# Antibody Fv variants against a DUF6504 domain-containing protein

The target is a DUF6504 domain-containing protein from Streptosporangiaceae.

Target sequence: MRRYDEPATVHTDDNEQPTRFTAWGRDYAIAEILGPHWEEVLPWWTGEHAGQSLEERTVRHYRVRANGRQKSAVVELVQTGEEWRVVAVED

Starting Fv, with heavy (HC) and light (LC) chains each numbered sequentially: VH: QVQLVQSGAEVKKPGASVKVSCKASGYNSDIKRIHWVRQAPGQGLEWMGRILRFGGLTKYAPRLQDRVTMTRDTSTSTVYMELSSLRSEDTAVYYCARRLNSPDDYWGQGTTVTVSS VL: DVVMTQSPLSLPVTLGQPASISCKSSQSVEDSLGLIYVNWFQQRPGQSPRRLIYEGSNRASGVPDRFSGSGSGTDFTLKISRVEAEDVGVYYCMQSYTDLLTFGQGTRLEIK

Backbone model:
């Protein structure tokens, strides 16, 4: 497993589950979301997050099977607010 | 069997604000991502923005972002669109819609807003 | 912003004849995997719009097979193989490639 902090542009369905993303200048189709997403809420009482709304402190994690033009990989996508990042690649 | 039911027609003066509601009802009536689209008389469709299901995050069309606000009330399964500093050019039918970027769309019946002196 | 330009803007058609509507985007709305982010909507007189085509060529549920979509890159077409009286209305293309959705200006289809 490799760890990253790579910005991603993500398309989502009506239930706001990711369906496609662009990262490293490349497009990927999400063939499968592997298990349910999980959420964590960052602490409002710490200096890092003081004054942030619930939305700004909610982090959603998705483990997905991503198909690019020539490769497949299992990828962890993380959403915080409107922003998405790739944080891990397995395989 | 999801239905999107909008509030009734409104007549407003220039400079006022209007707030249109869009309520999800029927089977599986949870609030989802809701888009707002307007249509001036005899004109085409103009996307105004959307509000997400999770977090209620908003994105607005650049032309309108200084005047439009979208909010929601999850306890009543209702989304609101408020347009401020109304002008005669804002006379239009306002639609809420769901799944504009998904295969099966649903639209509200439309709300006519007339801006006149 | 991605501009979607339709032609023609007015389309009189004889019942039973084919109709074709063009939509051109100011930039590609096809990704590197070949997915087409173009949608077609129909608005009948006095009604809310409804989707006919998604992803460039897929018919939405309940849409008759006389409607078809095609195209790639920046050039897209909606076709009606045999126009029926119920097809009267305005047709819009829309791109969902960007997070700022944009519609074409519309094509009014009328029976002549």
């Amino acid at each position: 497993m490799r760890r990253y902090d790579e910005p991603a542009t993500v398309h989502t369905d009506d239930n706001e589950q990711p369906t496609r993303f662009t990262a490293w200048g490349r497009d990927y189709a999400i063939a499968e979301i592997l298990g349910p997403h999980w959420e964590e809420v960052l602490p409002w009482w710490t200096g890092e997050h003081a004054g942030q709304s619930l939305e700004e402190r909610t982090v959603r994690h998705y483990r997905v099977r991503a198909n690019g033009r020539q490769k497949s990989a299992v990828v962890e996508l993380v959403q915080t607010g409107e922003e998405w990042r790739v944080v891990a690649v397995e395989d | 069997q999801v239905q999107l039911v909008q509030s009734g027609a409104e007549v407003k003066k220039p400079g006022a604000s209007v707030k249109v509601s869009c309520k999800a009802s029927g089977y599986n009536s949870d609030i989802k991502r809701i888009h707002w689209v307007r249509q001036a008389p005899g004109q085409g469709l103009e996307w105004m923005g959307r509000i997400l299901r999770f977090g209620g995050l908003t994105k607005y069309a650049p032309r309108l972002q200084d005047r439009v606000t979208m909010t929601r009330d999850t306890s009543t399964s209702t989304v609101y669109m408020e347009l401020s500093s109304l002008r005669s050019e804002d006379t239009a039918v306002y639609y809420c819609a769901r799944r504009l970027n998904s295969p099966d769309d649903y639209w509200g019946q439309g709300t006519t807003v007339t801006v006149s002196s | 912003d991605v501009v979607m330009t339709q032609s023609p803007l007015s389309l009189p058609v004889t019942l039973g004849q084919p109709a074709s509507i063009s939509c051109k985007s100011s930039q590609s709305v096809e990704d590197s995997l070949g997915l087409i982010y173009v949608n077609w909507f129909q608005q009948r007189p006095g009604q809310s719009p409804r989707r006919l085509i998604y992803e460039g060529s897929n018919r939405a549920s309940g849409v008759p097979d006389r409607f078809s979509g095609s195209g790639s890159g920046t050039d897209f077409t909606l076709k009606i193989s045999r126009v029926e009286a119920e097809d009267v209305g305005v047709y819009y293309c829309m791109q969902s490639y960007t997070d700022l959705l944009t519609f074409g200006q519309g094509t009014r289809l009328e029976i002549k």

All structures and binding outcomes here are computed, and none is measured.

## Step 1: HC Arg50Tyr, LC Tyr37Arg, LC Tyr97Phe

Tyrosine in place of HC Arg50, arginine in place of LC Tyr37 and phenylalanine in place of LC Tyr97 are predicted to diminish binding sharply. The variant cannot be placed reliably, perhaps because it loses the HC Arg50 salt bridge to target Glu82 and the LC Tyr37 ring against target His11. The starting design remains the incumbent.

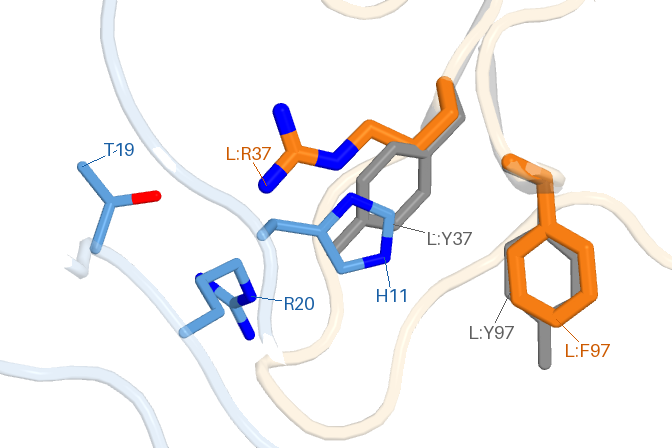
LC Phe97 and Arg37 overlaid on the earlier pose near target His11 and Arg20, with old side chains gray, new ones orange and target residues blue. In every panel, a dashed line is a polar contact in that particular model; the description keeps to bonds found in a majority of the models.

## Step 2: HC Arg33Asn, LC Asp31Gly

With asparagine in place of HC Arg33 and glycine in place of LC Asp31, the Fv is predicted to bind worse. Its pose is uncertain. The shorter residues probably cannot reproduce the arginine's hydrogen bonds to target Thr12 and Asp13 or the aspartate's salt bridge to target Arg20.

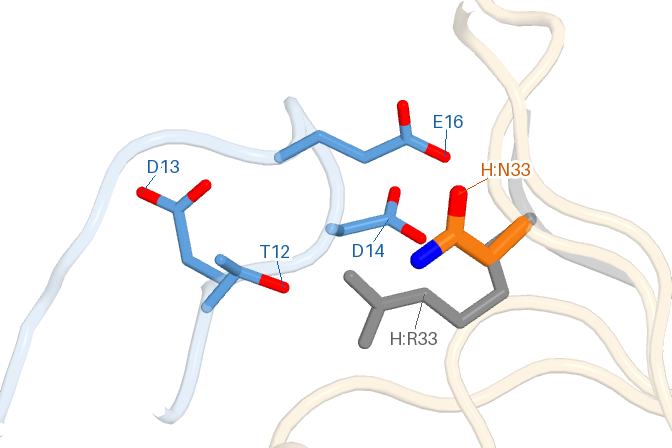
HC Asn33 overlaid on the earlier pose near target Thr12 and Asp13.

## Step 3: HC Phe54Arg

Arginine in place of HC Phe54, in CDR-H2, is predicted to be neutral and is not kept. The backbone hydrogen bond to target Glu16 persists. A new salt bridge to target Glu55 and hydrogen bond to Gln79 may be offset by repulsion from target Arg60, where the ring previously rests.

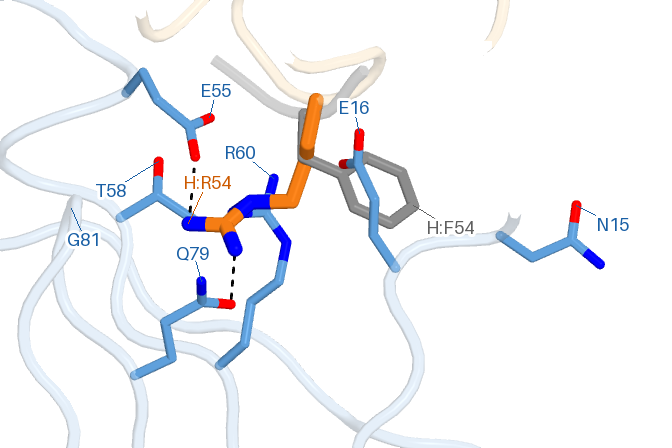
HC Arg54 among target Glu55, Arg60 and Gln79.

## Step 4: HC Ser102Tyr, LC Leu33Gly

The predicted effect of tyrosine in place of HC Ser102 and glycine in place of LC Leu33 is strongly negative. No dependable pose emerges. Glycine removes the leucine's packing against target Asp27, Tyr28, Ala29, Gly68 and Arg69, while tyrosine might crowd target Asp14, which the serine only grazes.

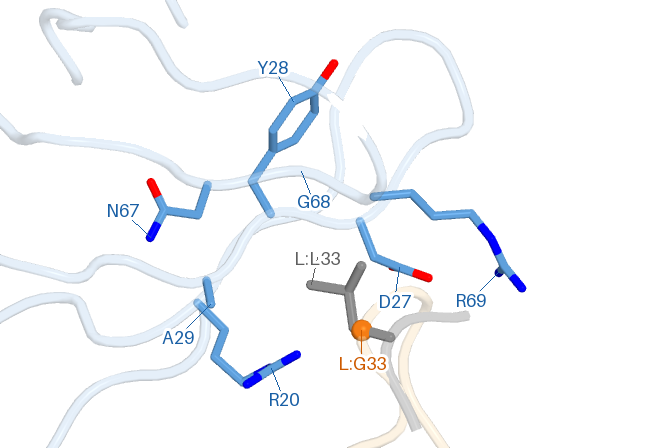
LC Gly33 overlaid on the earlier pose near target Tyr28 and Arg69.

## Step 5: HC Arg53Ser

Serine in place of HC Arg53 is predicted to boost binding, and this variant becomes the incumbent. The CDR-H2 residue keeps its backbone hydrogen bond to target Glu16 and trades side-chain packing for a hydrogen bond, suggesting that a small hydroxyl suits this spot. Target Asp14 also changes salt-bridge partners, from HC Arg98 and Arg99 to HC Arg33.

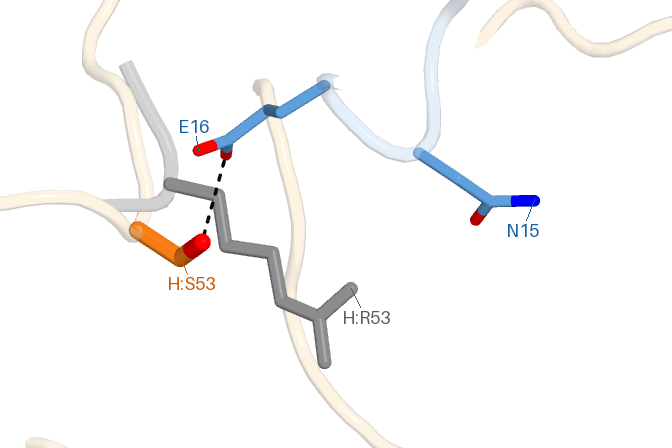
HC Ser53 beside target Asn15 and Glu16.

## Step 6: HC Lys32Gly, HC Arg99Gly, LC Leu35Gln

With glycine in place of both HC Lys32 and HC Arg99, and glutamine in place of LC Leu35, the modelled interface improves. All three replacements enter the incumbent. Glutamine lies against target Arg20 as leucine does, and its amide adds a hydrogen bond. The lysine's contact with target Asn15 disappears, and HC Arg98 regains its salt bridge to target Asp14. No single replacement can be credited.

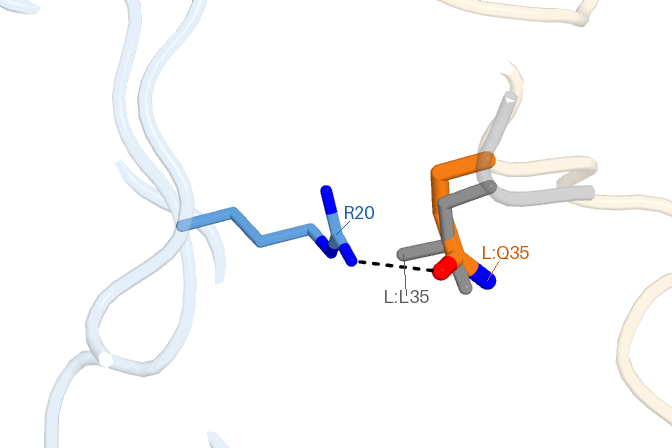
LC Gln35 beside target Arg20.

## Step 7: LC Gln35Tyr, LC Ile36Thr, LC Asp99Glu

Tyrosine in place of LC Gln35, threonine in place of LC Ile36 and glutamate in place of LC Asp99 are together predicted to be neutral, so the incumbent stands. The ring's packing against target Arg20 may compensate for the lost hydrogen bond. LC position 36 still makes no lasting contact, and LC position 99 still holds a negative charge near target Glu82.

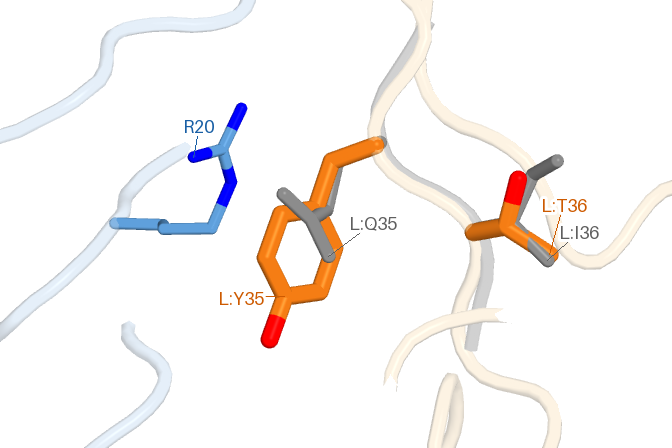
LC Tyr35 and Thr36 with target Arg20.

## Step 8: HC Gly55Asn, LC Asp99Ile

Asparagine in place of HC Gly55 with isoleucine in place of LC Asp99 is predicted to be highly deleterious. The direct contacts do not explain this: asparagine touches target Glu55 more fully, and isoleucine removes a like charge near target Glu82. Loss of the salt bridge between HC Arg98 and target Asp14 may contribute.

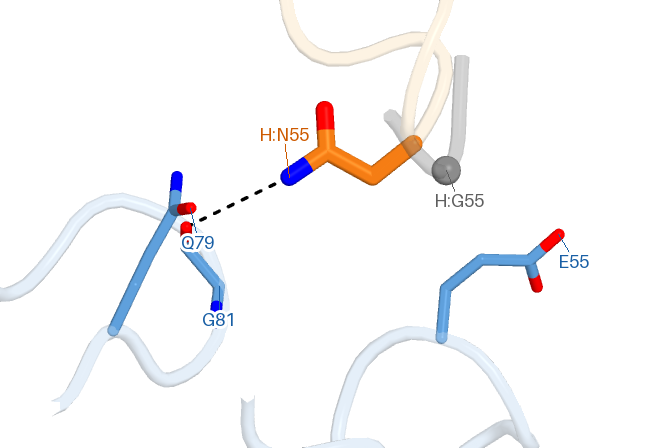
HC Asn55 near target Glu55, Gln79 and Gly81.

## Step 9: HC Phe54Tyr, LC Ser32Asp, LC Gln35Asp

With tyrosine in place of HC Phe54 and aspartate in place of both LC Ser32 and LC Gln35, the modelled interface deteriorates. The tyrosine hydrogen-bonds to the target backbone at Thr58 and Gly81, but LC Asp32 brings negative charge close to target Asp27. Target Arg20 loses its hydrogen bond to LC position 35 and its salt bridge to LC Asp31.

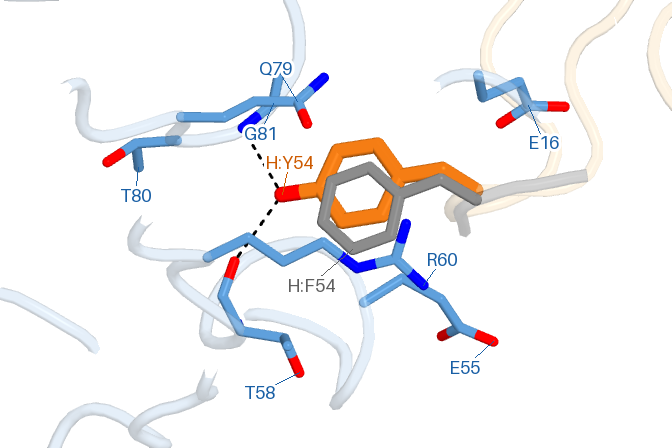
HC Tyr54 near target Thr58, Arg60 and Gly81.

## Step 10: LC Asp31Arg

Arginine in place of LC Asp31, in CDR-L1, is predicted to diminish binding greatly. The salt bridge to target Arg20 disappears, as does the LC Gln35 hydrogen bond to that residue. Pairing with Arg20 apparently matters more than the new hydrogen bond to target His11 or relief of repulsion from target Asp27.

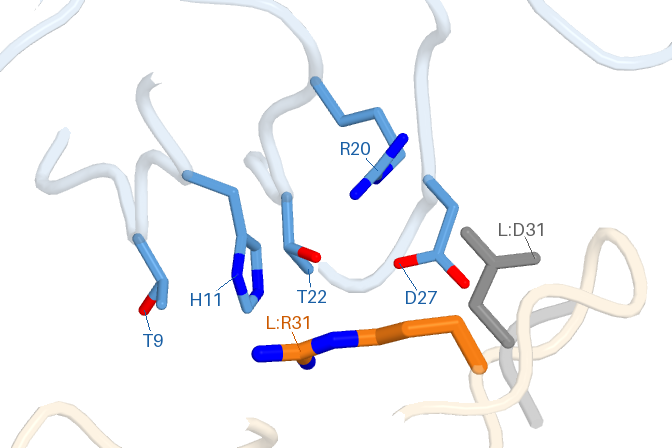
LC Arg31 among target His11, Arg20 and Asp27.

## Step 11: HC Gly32Ser

Serine in place of HC Gly32 leaves predicted binding essentially unchanged and is not adopted. Both small CDR-H1 residues merely brush the target loop around Glu16.

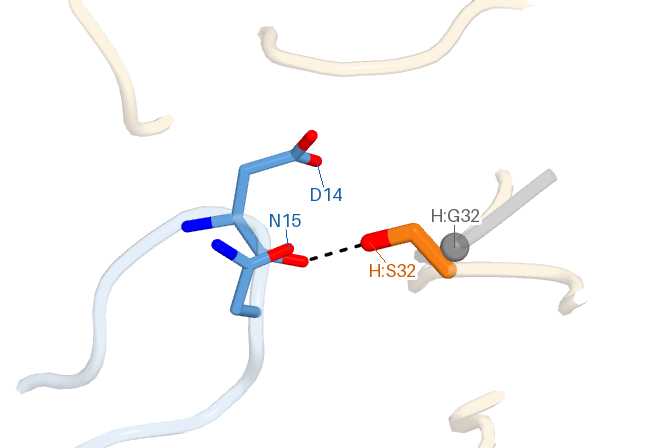
HC Ser32 near target Asp14 and Asn15.

## Step 12: LC Gln35Asp

With only aspartate in place of LC Gln35, the Fv is predicted to bind much worse. Despite its complementary charge, aspartate makes no stable contact with target Arg20, plausibly because it is shorter than glutamine. HC Arg98 also loses its salt bridge to target Asp14. The milder decline in step 9 suggests partial compensation by the other replacements there.

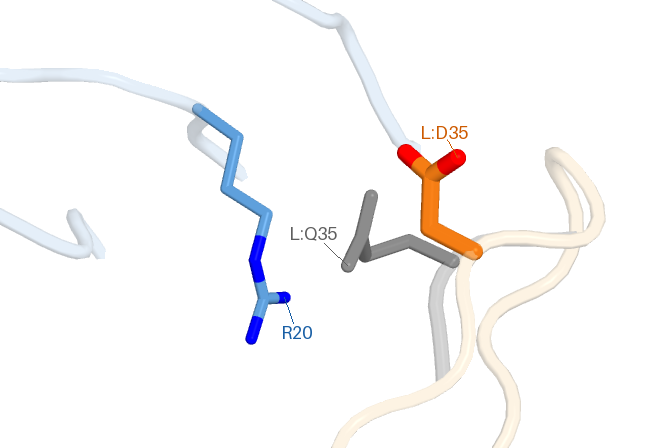
LC Asp35 with target Arg20.

## Step 13: HC Gly32Lys, HC Asn101Glu

Lysine in place of HC Gly32 and glutamate in place of HC Asn101 have a positive predicted effect, and both join the incumbent. The restored lysine reaches target Asn15 with a hydrogen bond, and LC Asp99 no longer lies close to target Glu82. Neither residue at HC position 101 steadily contacts the target, although an indirect contribution through CDR-H3 remains possible.

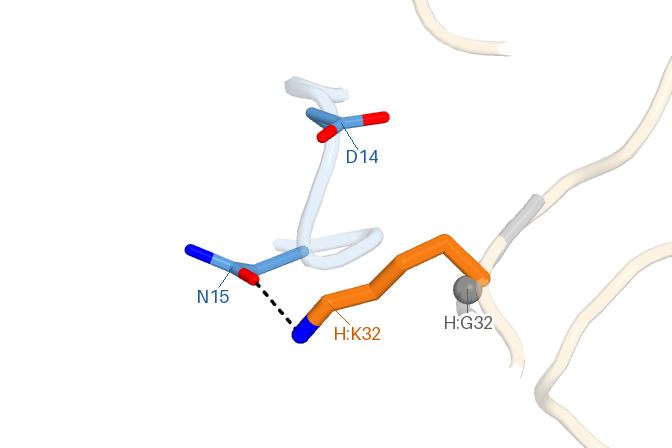
HC Lys32 near target Asp14 and Asn15.

## Step 14: HC Phe54Tyr

Tyrosine in place of HC Phe54, now alone, is predicted to be neutral and is not retained. Either ring rests against target Arg60 and Gln79. The hydroxyl's bonds to the target backbone at Thr58 and Gly81 may only repay the cost of removing it from water.

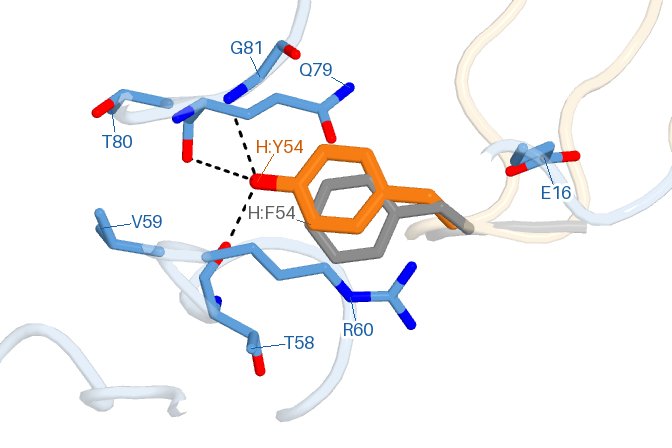
HC Tyr54 among target Thr58, Arg60, Gln79 and Gly81.

## Step 15: HC Lys32Gly, HC Arg33Lys, LC Gln35Val

The modelled interface deteriorates markedly with glycine in place of HC Lys32, lysine in place of HC Arg33 and valine in place of LC Gln35. HC Lys33 still bonds to target Thr12 but not to the Asp13 backbone, and glycine gives up the bond to target Asn15. Valine fails to engage target Arg20, which also loses its salt bridge to LC Asp31. New hydrogen bonds elsewhere appear insufficient to compensate.

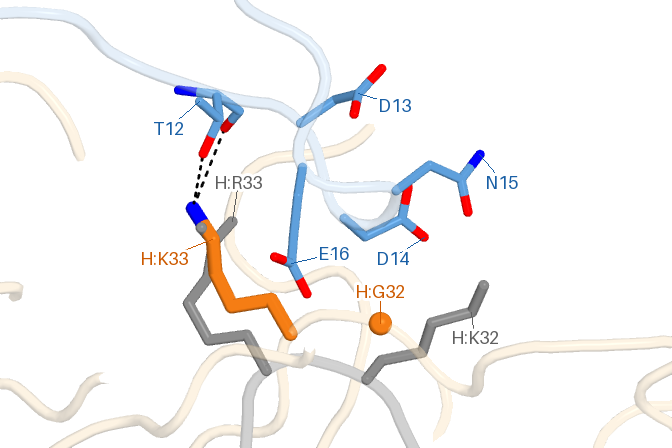
HC Lys33 and Gly32 along target Thr12 to Glu16.

## Step 16: HC Ser102His, LC Leu33Val, LC Tyr37Trp

Histidine in place of HC Ser102, valine in place of LC Leu33 and tryptophan in place of LC Tyr37 are predicted to be strongly deleterious. Histidine loses the serine's hydrogen bond to the target Asp14 backbone, and valine scarcely reaches the patch that leucine covers. Tryptophan touches target His11 and Arg20 but lacks the tyrosine's hydrogen bond to Arg20. Any of these losses could contribute.

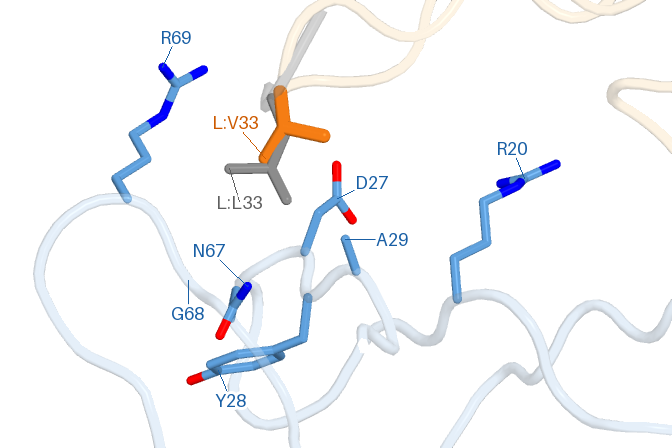
LC Val33 near target Asp27, Tyr28 and Arg69.

## Step 17: HC Gly99Arg, LC Ser96Arg

Arginine in place of both HC Gly99 and LC Ser96 has a negative predicted effect. At these previously marginal positions, HC Arg99 forms a salt bridge with target Asp14 and the LC Arg96 backbone bonds to target His11. However, HC Arg98 releases Asp14 and HC Lys32 loses its bond to target Asn15, so the new contacts may simply displace existing ones.

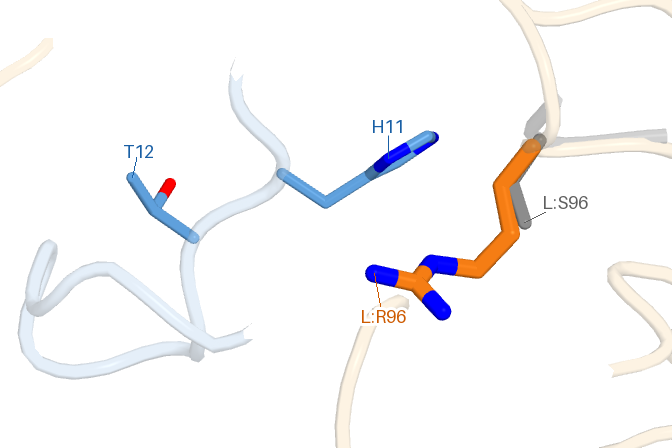
LC Arg96 near target His11 and Thr12.

## Final design and target preferences

The best design is the incumbent from step 13, which has a confidently modelled interface and is predicted to bind far better than the start. It differs by HC Ser53, HC Gly99, HC Glu101 and LC Gln35.

Final sequence: VH: QVQLVQSGAEVKKPGASVKVSCKASGYNSDIKRIHWVRQAPGQGLEWMGRILSFGGLTKYAPRLQDRVTMTRDTSTSTVYMELSSLRSEDTAVYYCARGLESPDDYWGQGTTVTVSS VL: DVVMTQSPLSLPVTLGQPASISCKSSQSVEDSLGQIYVNWFQQRPGQSPRRLIYEGSNRASGVPDRFSGSGSGTDFTLKISRVEAEDVGVYYCMQSYTDLLTFGQGTRLEIK

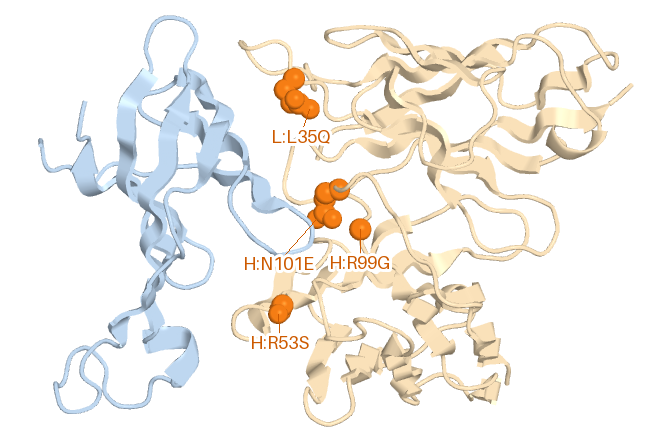
The final complex, with the target pale blue, the binder pale orange and side chains that differ from the start as orange spheres.

Along target Thr12 to Glu16, the predictions favor basic residues at HC Lys32, Arg33 and Arg98 and small hydroxyls at HC Ser53 and Ser102, although only Ser53 is tested alone. HC Arg50 pairs with target Glu82. HC position 54 accepts phenylalanine, tyrosine or arginine, all large enough to reach target Arg60 and Gln79.

Around target Arg20 and His11, they favor an acid at LC position 31, tyrosine at LC position 37 and a side chain with sufficient reach, such as glutamine, at LC position 35. LC Leu33 supplies nonpolar bulk against target Asp27, Tyr28 and Arg69.

The predictions most clearly disfavor arginine at LC position 31 and aspartate at LC position 35. Combined replacements also caution against shortening LC Leu33, replacing HC Arg33 or Arg50, and enlarging HC Gly55 or Ser102.